How does a nanobody grip a surface where acidic side chains lie among aromatic and aliphatic ones? Carboxylates give up their water reluctantly and need polar partners, while nonpolar patches need a close fit. The target here, a YraN family protein from Slackia, presents both.

Target sequence: MCNNSLFEKAVKASARFLERRGYEVAEQNWSPEGSDESVPLIAYDDDTLVFIDVKVRNGAEGFAPEAETDREAMEVLAAKYLAETDVDPDFRVRFDIISMMVIAESRALLRHHINAFSEAA

Starting nanobody: QVQLVESGGGLVQAGGSLKVSCAASGRRISIYPVAWFRQAPGKEREFVSGIRRGGGTEYADSVKGRFTISRDNTKNTVSLQMDSLKPEDTAVYYCAAIAQSLPTLSLPEDYKYWGQGTQVTVSS

The two are predicted to dock like this:
């Protein structure tokens, strides 16, 4: 069985990137029981629990736009995670997107869009 | 990176009580499932008790009803209250942590972060 899917490699690479930036990675590809949907990464950035979508593209197509992330699906998954872990309600929650673009066999560019679900007031 | 330091070990008579604590630095303890393991000389490290991020607890059968695990987020510690101590409880007690959710807390190979241990000695 091959475990070389581009997405799985991107999630692993993103987890390593976050760890180098001081995050504590808690979950990779977390799903609620009985669901086909998953959150690619869940990590702690100091006092903030961060739910992170991961996008990956090949070649010159450029980075995936933020609009490709299903915000509502991510928010539902985050709510299910919080219910299962009984996290303190004063704990901050944030949604990020990591976009990767593969430019060669073993090279990729990475953008980390911190707080991607925020809206201007 | 989190650093874990155990304290509170010592010498106690059989039937007595002792509280050991695991203090975390660098990260909030509340983001981790945390477990206590113990190791007596010449024996394998064995599970004692664990606490999940959400507060759920597990206990080894040999300590159920005698030991109580708890977490204090203000002090950034996980503690193990040990009552009705027996000589066979004599061991070095280690706390361990990992940020991932675990199906069971009892497997030492699942844990990434470990303290250096605190000695508990129960005299007869």
């Amino acid at each position: 069985m091959c475990n070389n899917s581009l997405f799985e490699k991107a999630v692993k690479a993103s987890a390593r990137f976050l760890e180098r930036r001081g995050y504590e990675v808690a979950e990779q590809n977390w799903s609620p029981e009985g669901s086909d949907e998953s959150v690619p990464l869940i990590a702690y950035d100091d006092d903030t629990l961060v739910f992170i979508d991961v996008k990956v593209r090949n070649g010159a197509e450029g980075f995936a736009p933020e609009a490709e992330t299903d915000r509502e699906a991510m928010e539902v998954l985050a709510a299910k995670y919080l219910a299962e872990t009984d996290v303190d309600p004063d704990f901050r929650v944030r949604f990020d997107i990591i976009s990767m673009m593969v430019i060669a066999e073993s090279r990729a560019l990475l953008r980390h869009h911190i707080n991607a679900f925020s809206e201007a007031a | 990176q989190v650093q874990l330091v155990e304290s509170g070990g010592g010498l106690v008579q059989a039937g007595g009580s002792l509280k050991v604590s695991c203090a975390a630095s660098g990260r909030r303890i509340s983001i981790y499932p945390v477990a206590w393991f113990r190791q007596a000389p010449g024996k394998e490290r064995e599970f004692v008790s664990g606490i999940r991020r959400g507060g759920g607890t597990e206990y080894a059968d040999s300590v159920k009803g005698r030991f109580t695990i708890s977490r204090d987020n203000t002090k950034n510690t996980v503690s193990l209250q040990m009552d009705s101590l027996k000589p066979e409880d004599t061991a070095v007690y280690y706390c361990a942590a990992i940020a991932q959710s675990l199906p069971t807390l009892s497997l030492p190979e699942d844990y990434k972060y470990w303290g250096q241990g605190t000695q508990v000695t129960v005299s007869s």

Residues are numbered sequentially along each chain, not by an antibody scheme. All structures and outcomes come from computational prediction, and none has been checked by experiment. Each candidate is built on, and compared with, the baseline, the best design so far.

## Candidate 1

What follows from Y to S at position 32 in CDR1 and S to A at position 101 in CDR3? Y32 packs against and hydrogen-bonds to target E24, while S101 bonds to target E27.

The candidate falls far behind in the prediction, with no reliable placement on the target. Losing a ring and two hydroxyl contacts with carboxylates is a plausible cause, though the blame cannot be divided.

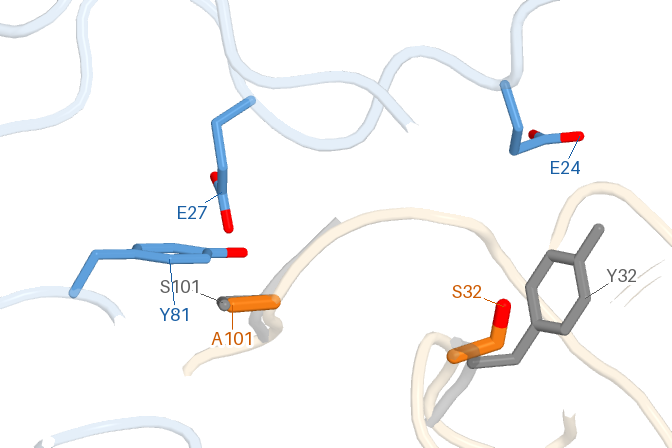
Y to S at 32 and S to A at 101, overlaid on the baseline pose near target E24, E27 and Y81, with old side chains gray, new ones orange and target residues blue. In every panel, a dashed line is a polar contact in that particular model; only those that persist from model to model count as bonds in the text.

## Candidate 2

What about R to K at position 27 in CDR1, with S to H at position 101? R27 bonds to the backbone of target G22 and forms a salt bridge with E24; S101 engages target E27.

This is a better predicted binder and becomes the baseline. K27 keeps the G22 bond and lies against E24. H101 retains a backbone bond to E27 and reaches target T85, while binder R53 meets target V87. The broader contact may outweigh the salt bridges lost at binder positions 27 and 28, but neither substitution can be credited alone.

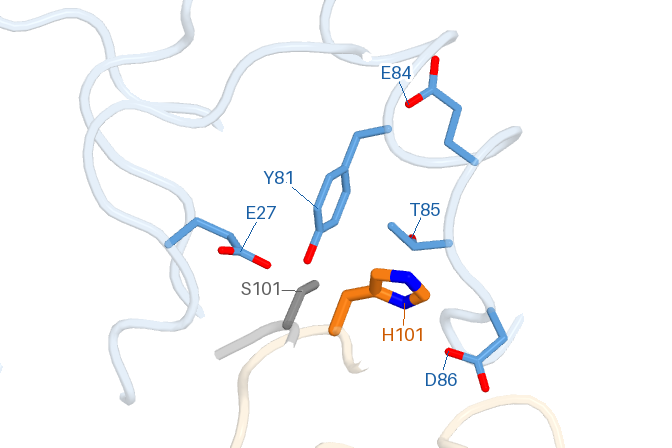
S to H at 101, near target E27, Y81 and T85.

## Candidate 3

How do I to L at position 31 and A to I at position 99 fare? I31 rests on target E24, Y44 and F91, and A99 on E24 and A26.

The pair is computed to be strongly unfavorable, and the model finds no dependable pose. Shifted branching at 31 or extra bulk at 99 may crowd a close fit.

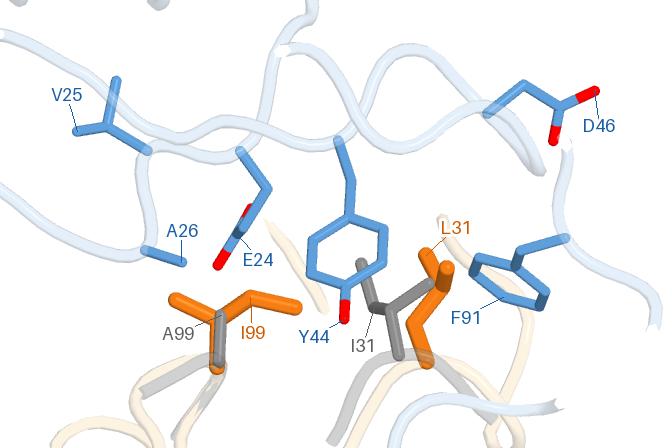
I to L at 31 and A to I at 99, near target E24, A26, Y44 and F91.

## Candidate 4

What happens with K to R at position 27 and Q to E at position 100? K27 contacts target G22 and E24; Q100 only grazes target A26 and E27.

The candidate comes out behind in the prediction. R27 regains the E24 salt bridge without the G22 bond, and E100 puts a negative charge beside target E27. Repulsion is a likely cost, although it is not isolated.

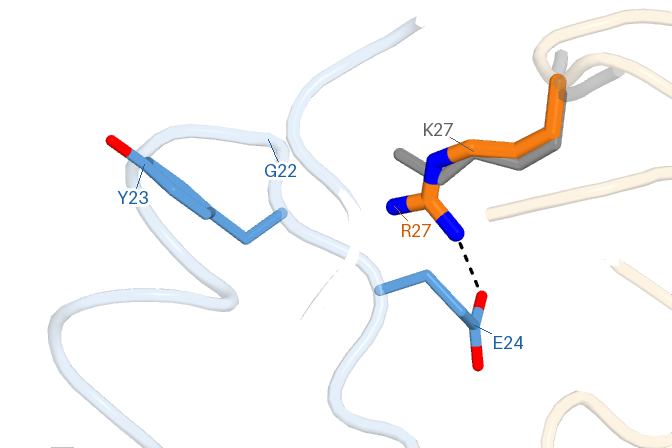
K to R at 27, beside target G22, Y23 and E24.

## Candidate 5

What does S to N at position 30 do? This CDR1 serine just brushes target D88 and F91.

The substitution is computed to be favorable and enters the baseline. N30 hydrogen-bonds to D88 and packs against both residues, suggesting that the longer amide spans a gap. Binder R28 also reaches F91, and framework R71 forms a salt bridge with D88.

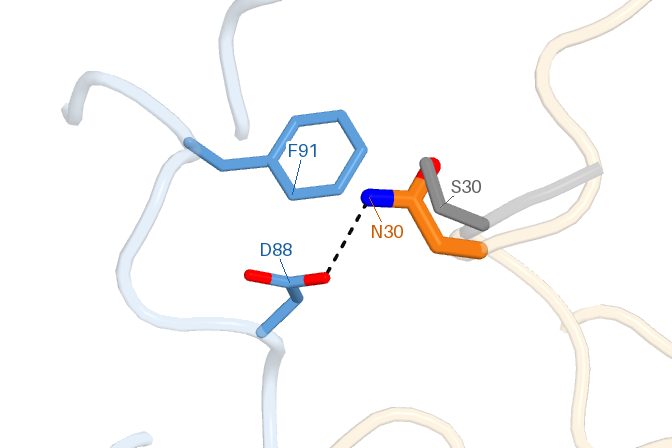
S to N at 30, beside target D88 and F91.

## Candidate 6

What is the effect of I to V at position 31, where isoleucine touches target E24, Y44 and F91?

The prediction is essentially level, so the baseline keeps I31. Valine touches the same residues, so isoleucine's extra carbon seems to add little.

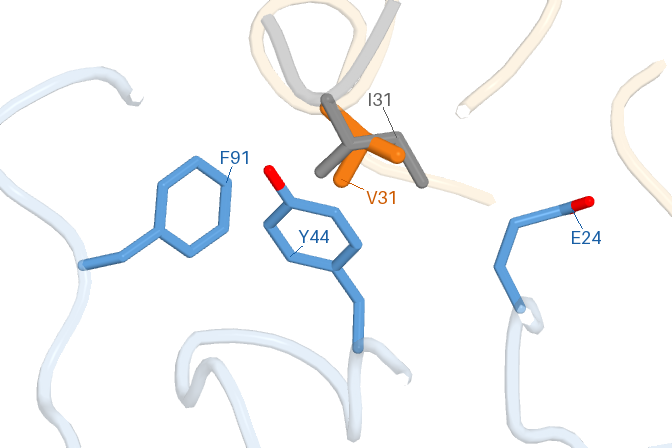
I to V at 31, against target E24, Y44 and F91.

## Candidate 7

How does H to P at position 101 compare? H101 bonds through its backbone to target E27, and both packs on T85 and bonds to its backbone.

The result is a much poorer predicted binder. Proline makes only glancing contacts, and binder R52 loses its hold on target D86. Lacking both a backbone NH and a polar ring, proline probably cannot replace histidine's bonds, and it may distort CDR3.

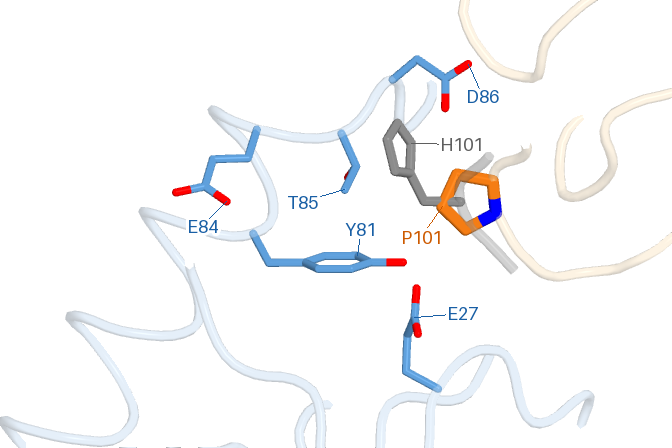
H to P at 101, near target E27, Y81, T85 and D86.

## Candidate 8

What comes of Y to F at position 32 and Y to V at position 113 in CDR3? Both tyrosines pack against target E24 and hydrogen-bond to it.

Together they are computed to be unfavorable. F32 still packs but cannot bond, and V113 has no lasting target contact. Binder R52, A99 and H101 also lose contacts. The carboxylate probably needs at least one of these hydroxyl partners.

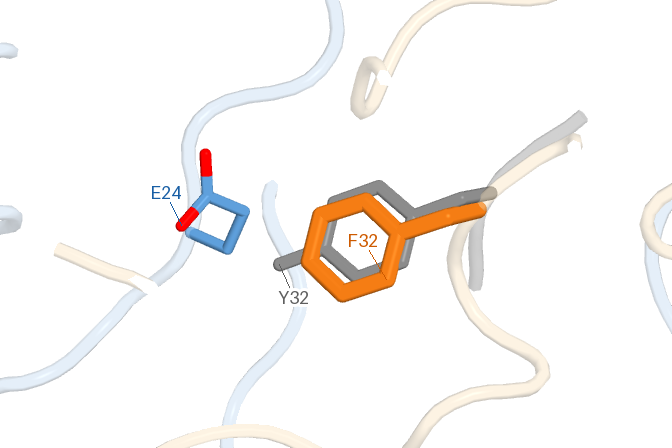
Y to F at 32, beside target E24.

## Candidate 9

What about K to S at position 27, where lysine bonds to target G22's backbone and lies along E24?

This candidate is a poorer predicted binder. Serine holds no persistent contact, presumably because it is too short to reach either partner.

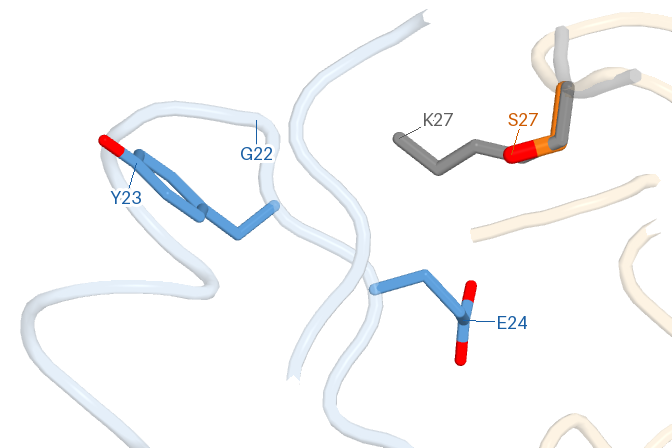
K to S at 27, near target G22, Y23 and E24.

## Candidate 10

What follows from N to K at position 30 and A to P at position 99? N30 engages target D88 and F91, while A99 sits on target E24 and A26.

The prediction puts this candidate far behind. K30 keeps F91 but trades D88 for a salt bridge with target D47, and binder R28 loses its contacts with target D46, D47 and F91. P99 packs where alanine did. Lysine may displace its neighbor, or proline may strain the loop.

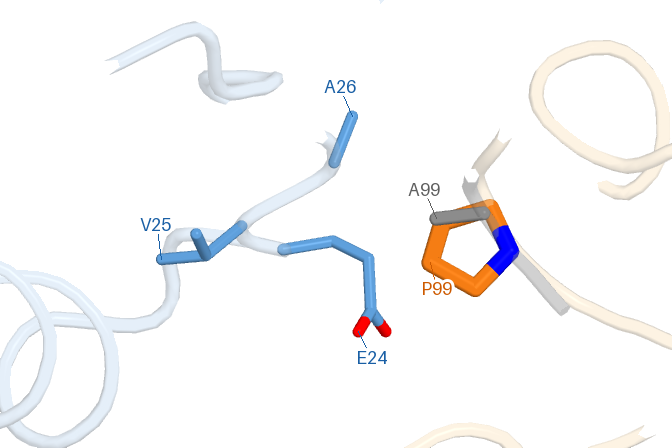
A to P at 99, near target E24, V25 and A26.

## Candidate 11

How do K to P at position 27 and N to L at position 30 fare? The old side chains hydrogen-bond to target G22 and D88, respectively.

They are computed to be highly unfavorable, leaving the binder's placement uncertain. Neither new side chain can form those bonds, and proline may also reshape CDR1.

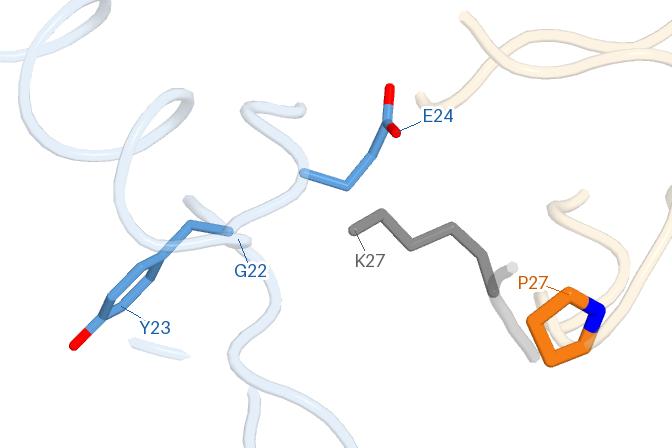
K to P at 27, overlaid on the baseline pose near target G22, Y23 and E24.

## Candidate 12

What happens with R to W at position 28 and R to K at position 53 in CDR2? R28 forms a salt bridge with target D46 and touches D47 and F91. R53 bonds to target Y44, Y81 and T85, pairs with D86 and touches V87.

This is a far poorer predicted binder, without a trustworthy pose. Tryptophan removes a charge, and lysine cannot bond in as many directions as arginine; either could be responsible.

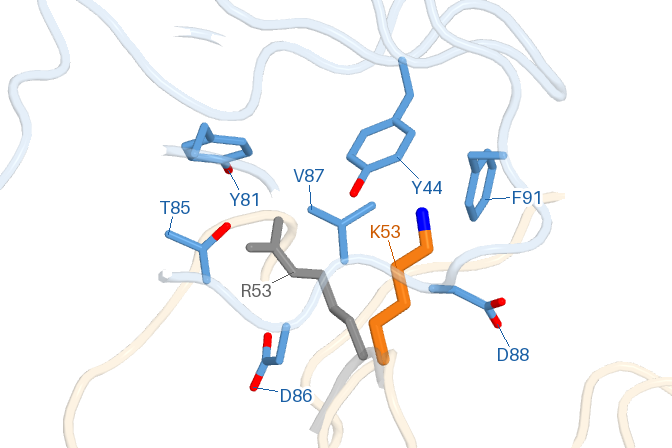
R to K at 53, overlaid on the baseline pose near target Y44, Y81, T85 and D86.

## Candidate 13

What about I to V at position 31 with P to T at position 33? I31 touches target E24, Y44 and F91; P33 has no regular target contact.

The candidate comes out ahead in the prediction and becomes the baseline. V31 keeps the same partners, and T33 stays off the target. Binder Q100 gains a bond to target A26's backbone and H101 packs on target D86, though some contacts vanish, including H101's bond to E27. Since valine alone was neutral, threonine probably matters, perhaps by letting the loops resettle; its own contacts offer no explanation.

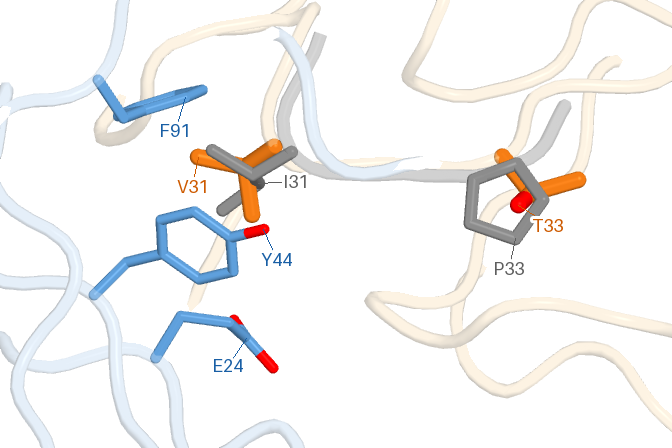
I to V at 31 and P to T at 33, with target E24, Y44 and F91.

## Candidate 14

What comes of V to L at position 31 and Q to E at position 100? V31 rests on target E24, Y44 and F91, while Q100 bonds to A26's backbone and packs against E27.

The prediction places it far behind. L31 keeps those partners, but E100 loses the bond and faces target E27 with like charge. Repulsion again seems likely, although leucine's shape may contribute.

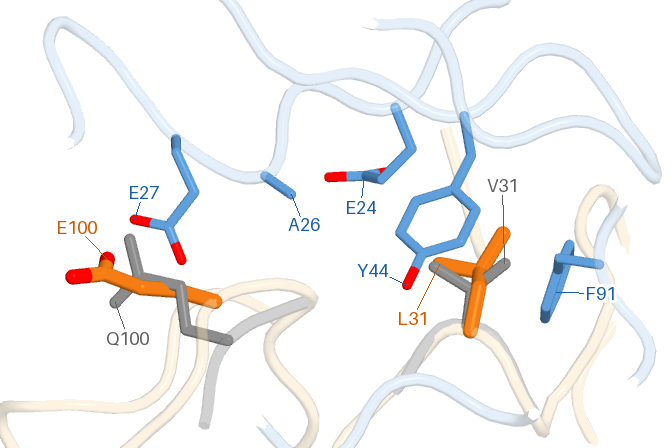
V to L at 31 and Q to E at 100, near target E24, A26, E27, Y44 and F91.

## Candidate 15

How do Y to S at position 32 and R to G at position 52 in CDR2 compare? Y32 holds target E24, and R52 forms a salt bridge with target D86.

The pair is computed to be severely unfavorable, and no convincing pose emerges. Stripping partners from two separate carboxylates plausibly loosens both loops.

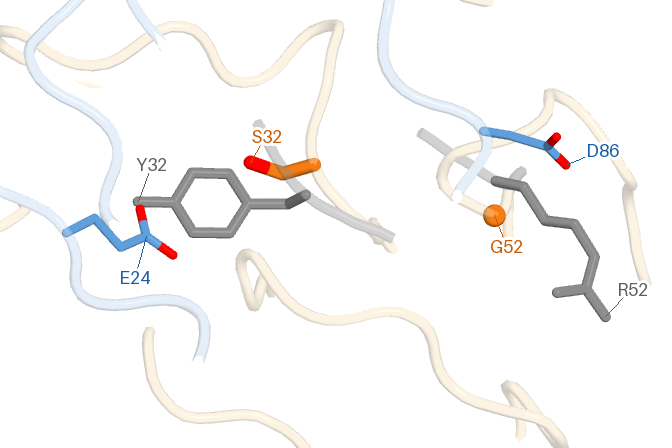
Y to S at 32 and R to G at 52, with target E24 and D86.

## What the target wants

Candidate 13 is the best overall, a far better predicted binder than the start, with a confidently modelled interface. It carries K27, N30, V31, T33 and H101.

Final sequence: QVQLVESGGGLVQAGGSLKVSCAASGKRINVYTVAWFRQAPGKEREFVSGIRRGGGTEYADSVKGRFTISRDNTKNTVSLQMDSLKPEDTAVYYCAAIAQHLPTLSLPEDYKYWGQGTQVTVSS

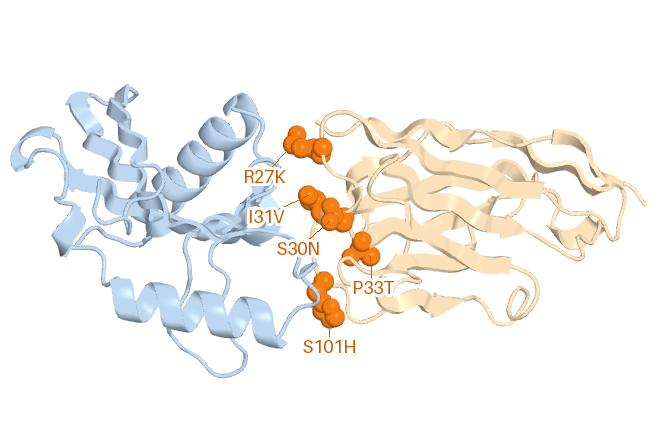
The final complex, with the target pale blue, the binder pale orange and side chains that differ from the start as orange spheres.

The predictions favor surrounding the target's acids with polar partners. Target E24 takes hydrogen bonds from binder Y32 and Y113, with K27 alongside. Binder R28 pairs with target D46; R52, R53 and H101 gather around D86; and N30 and R71 meet D88. Among these, single substitutions support a long side chain at 27, an amide at 30 and histidine over proline at 101.

The closely packed positions appear to suit compact residues: valine or isoleucine at 31, against target Y44 and F91, and alanine at 99. Neutral glutamine fits at 100, and threonine at 33 seems to help indirectly.

The predictions discourage proline at 101 and serine at 27. Less certainly, because these substitutions came in pairs, they argue against an acid at 100, leucine at 31, bulk or proline at 99, and removing the tyrosines and arginines that meet the target's carboxylates.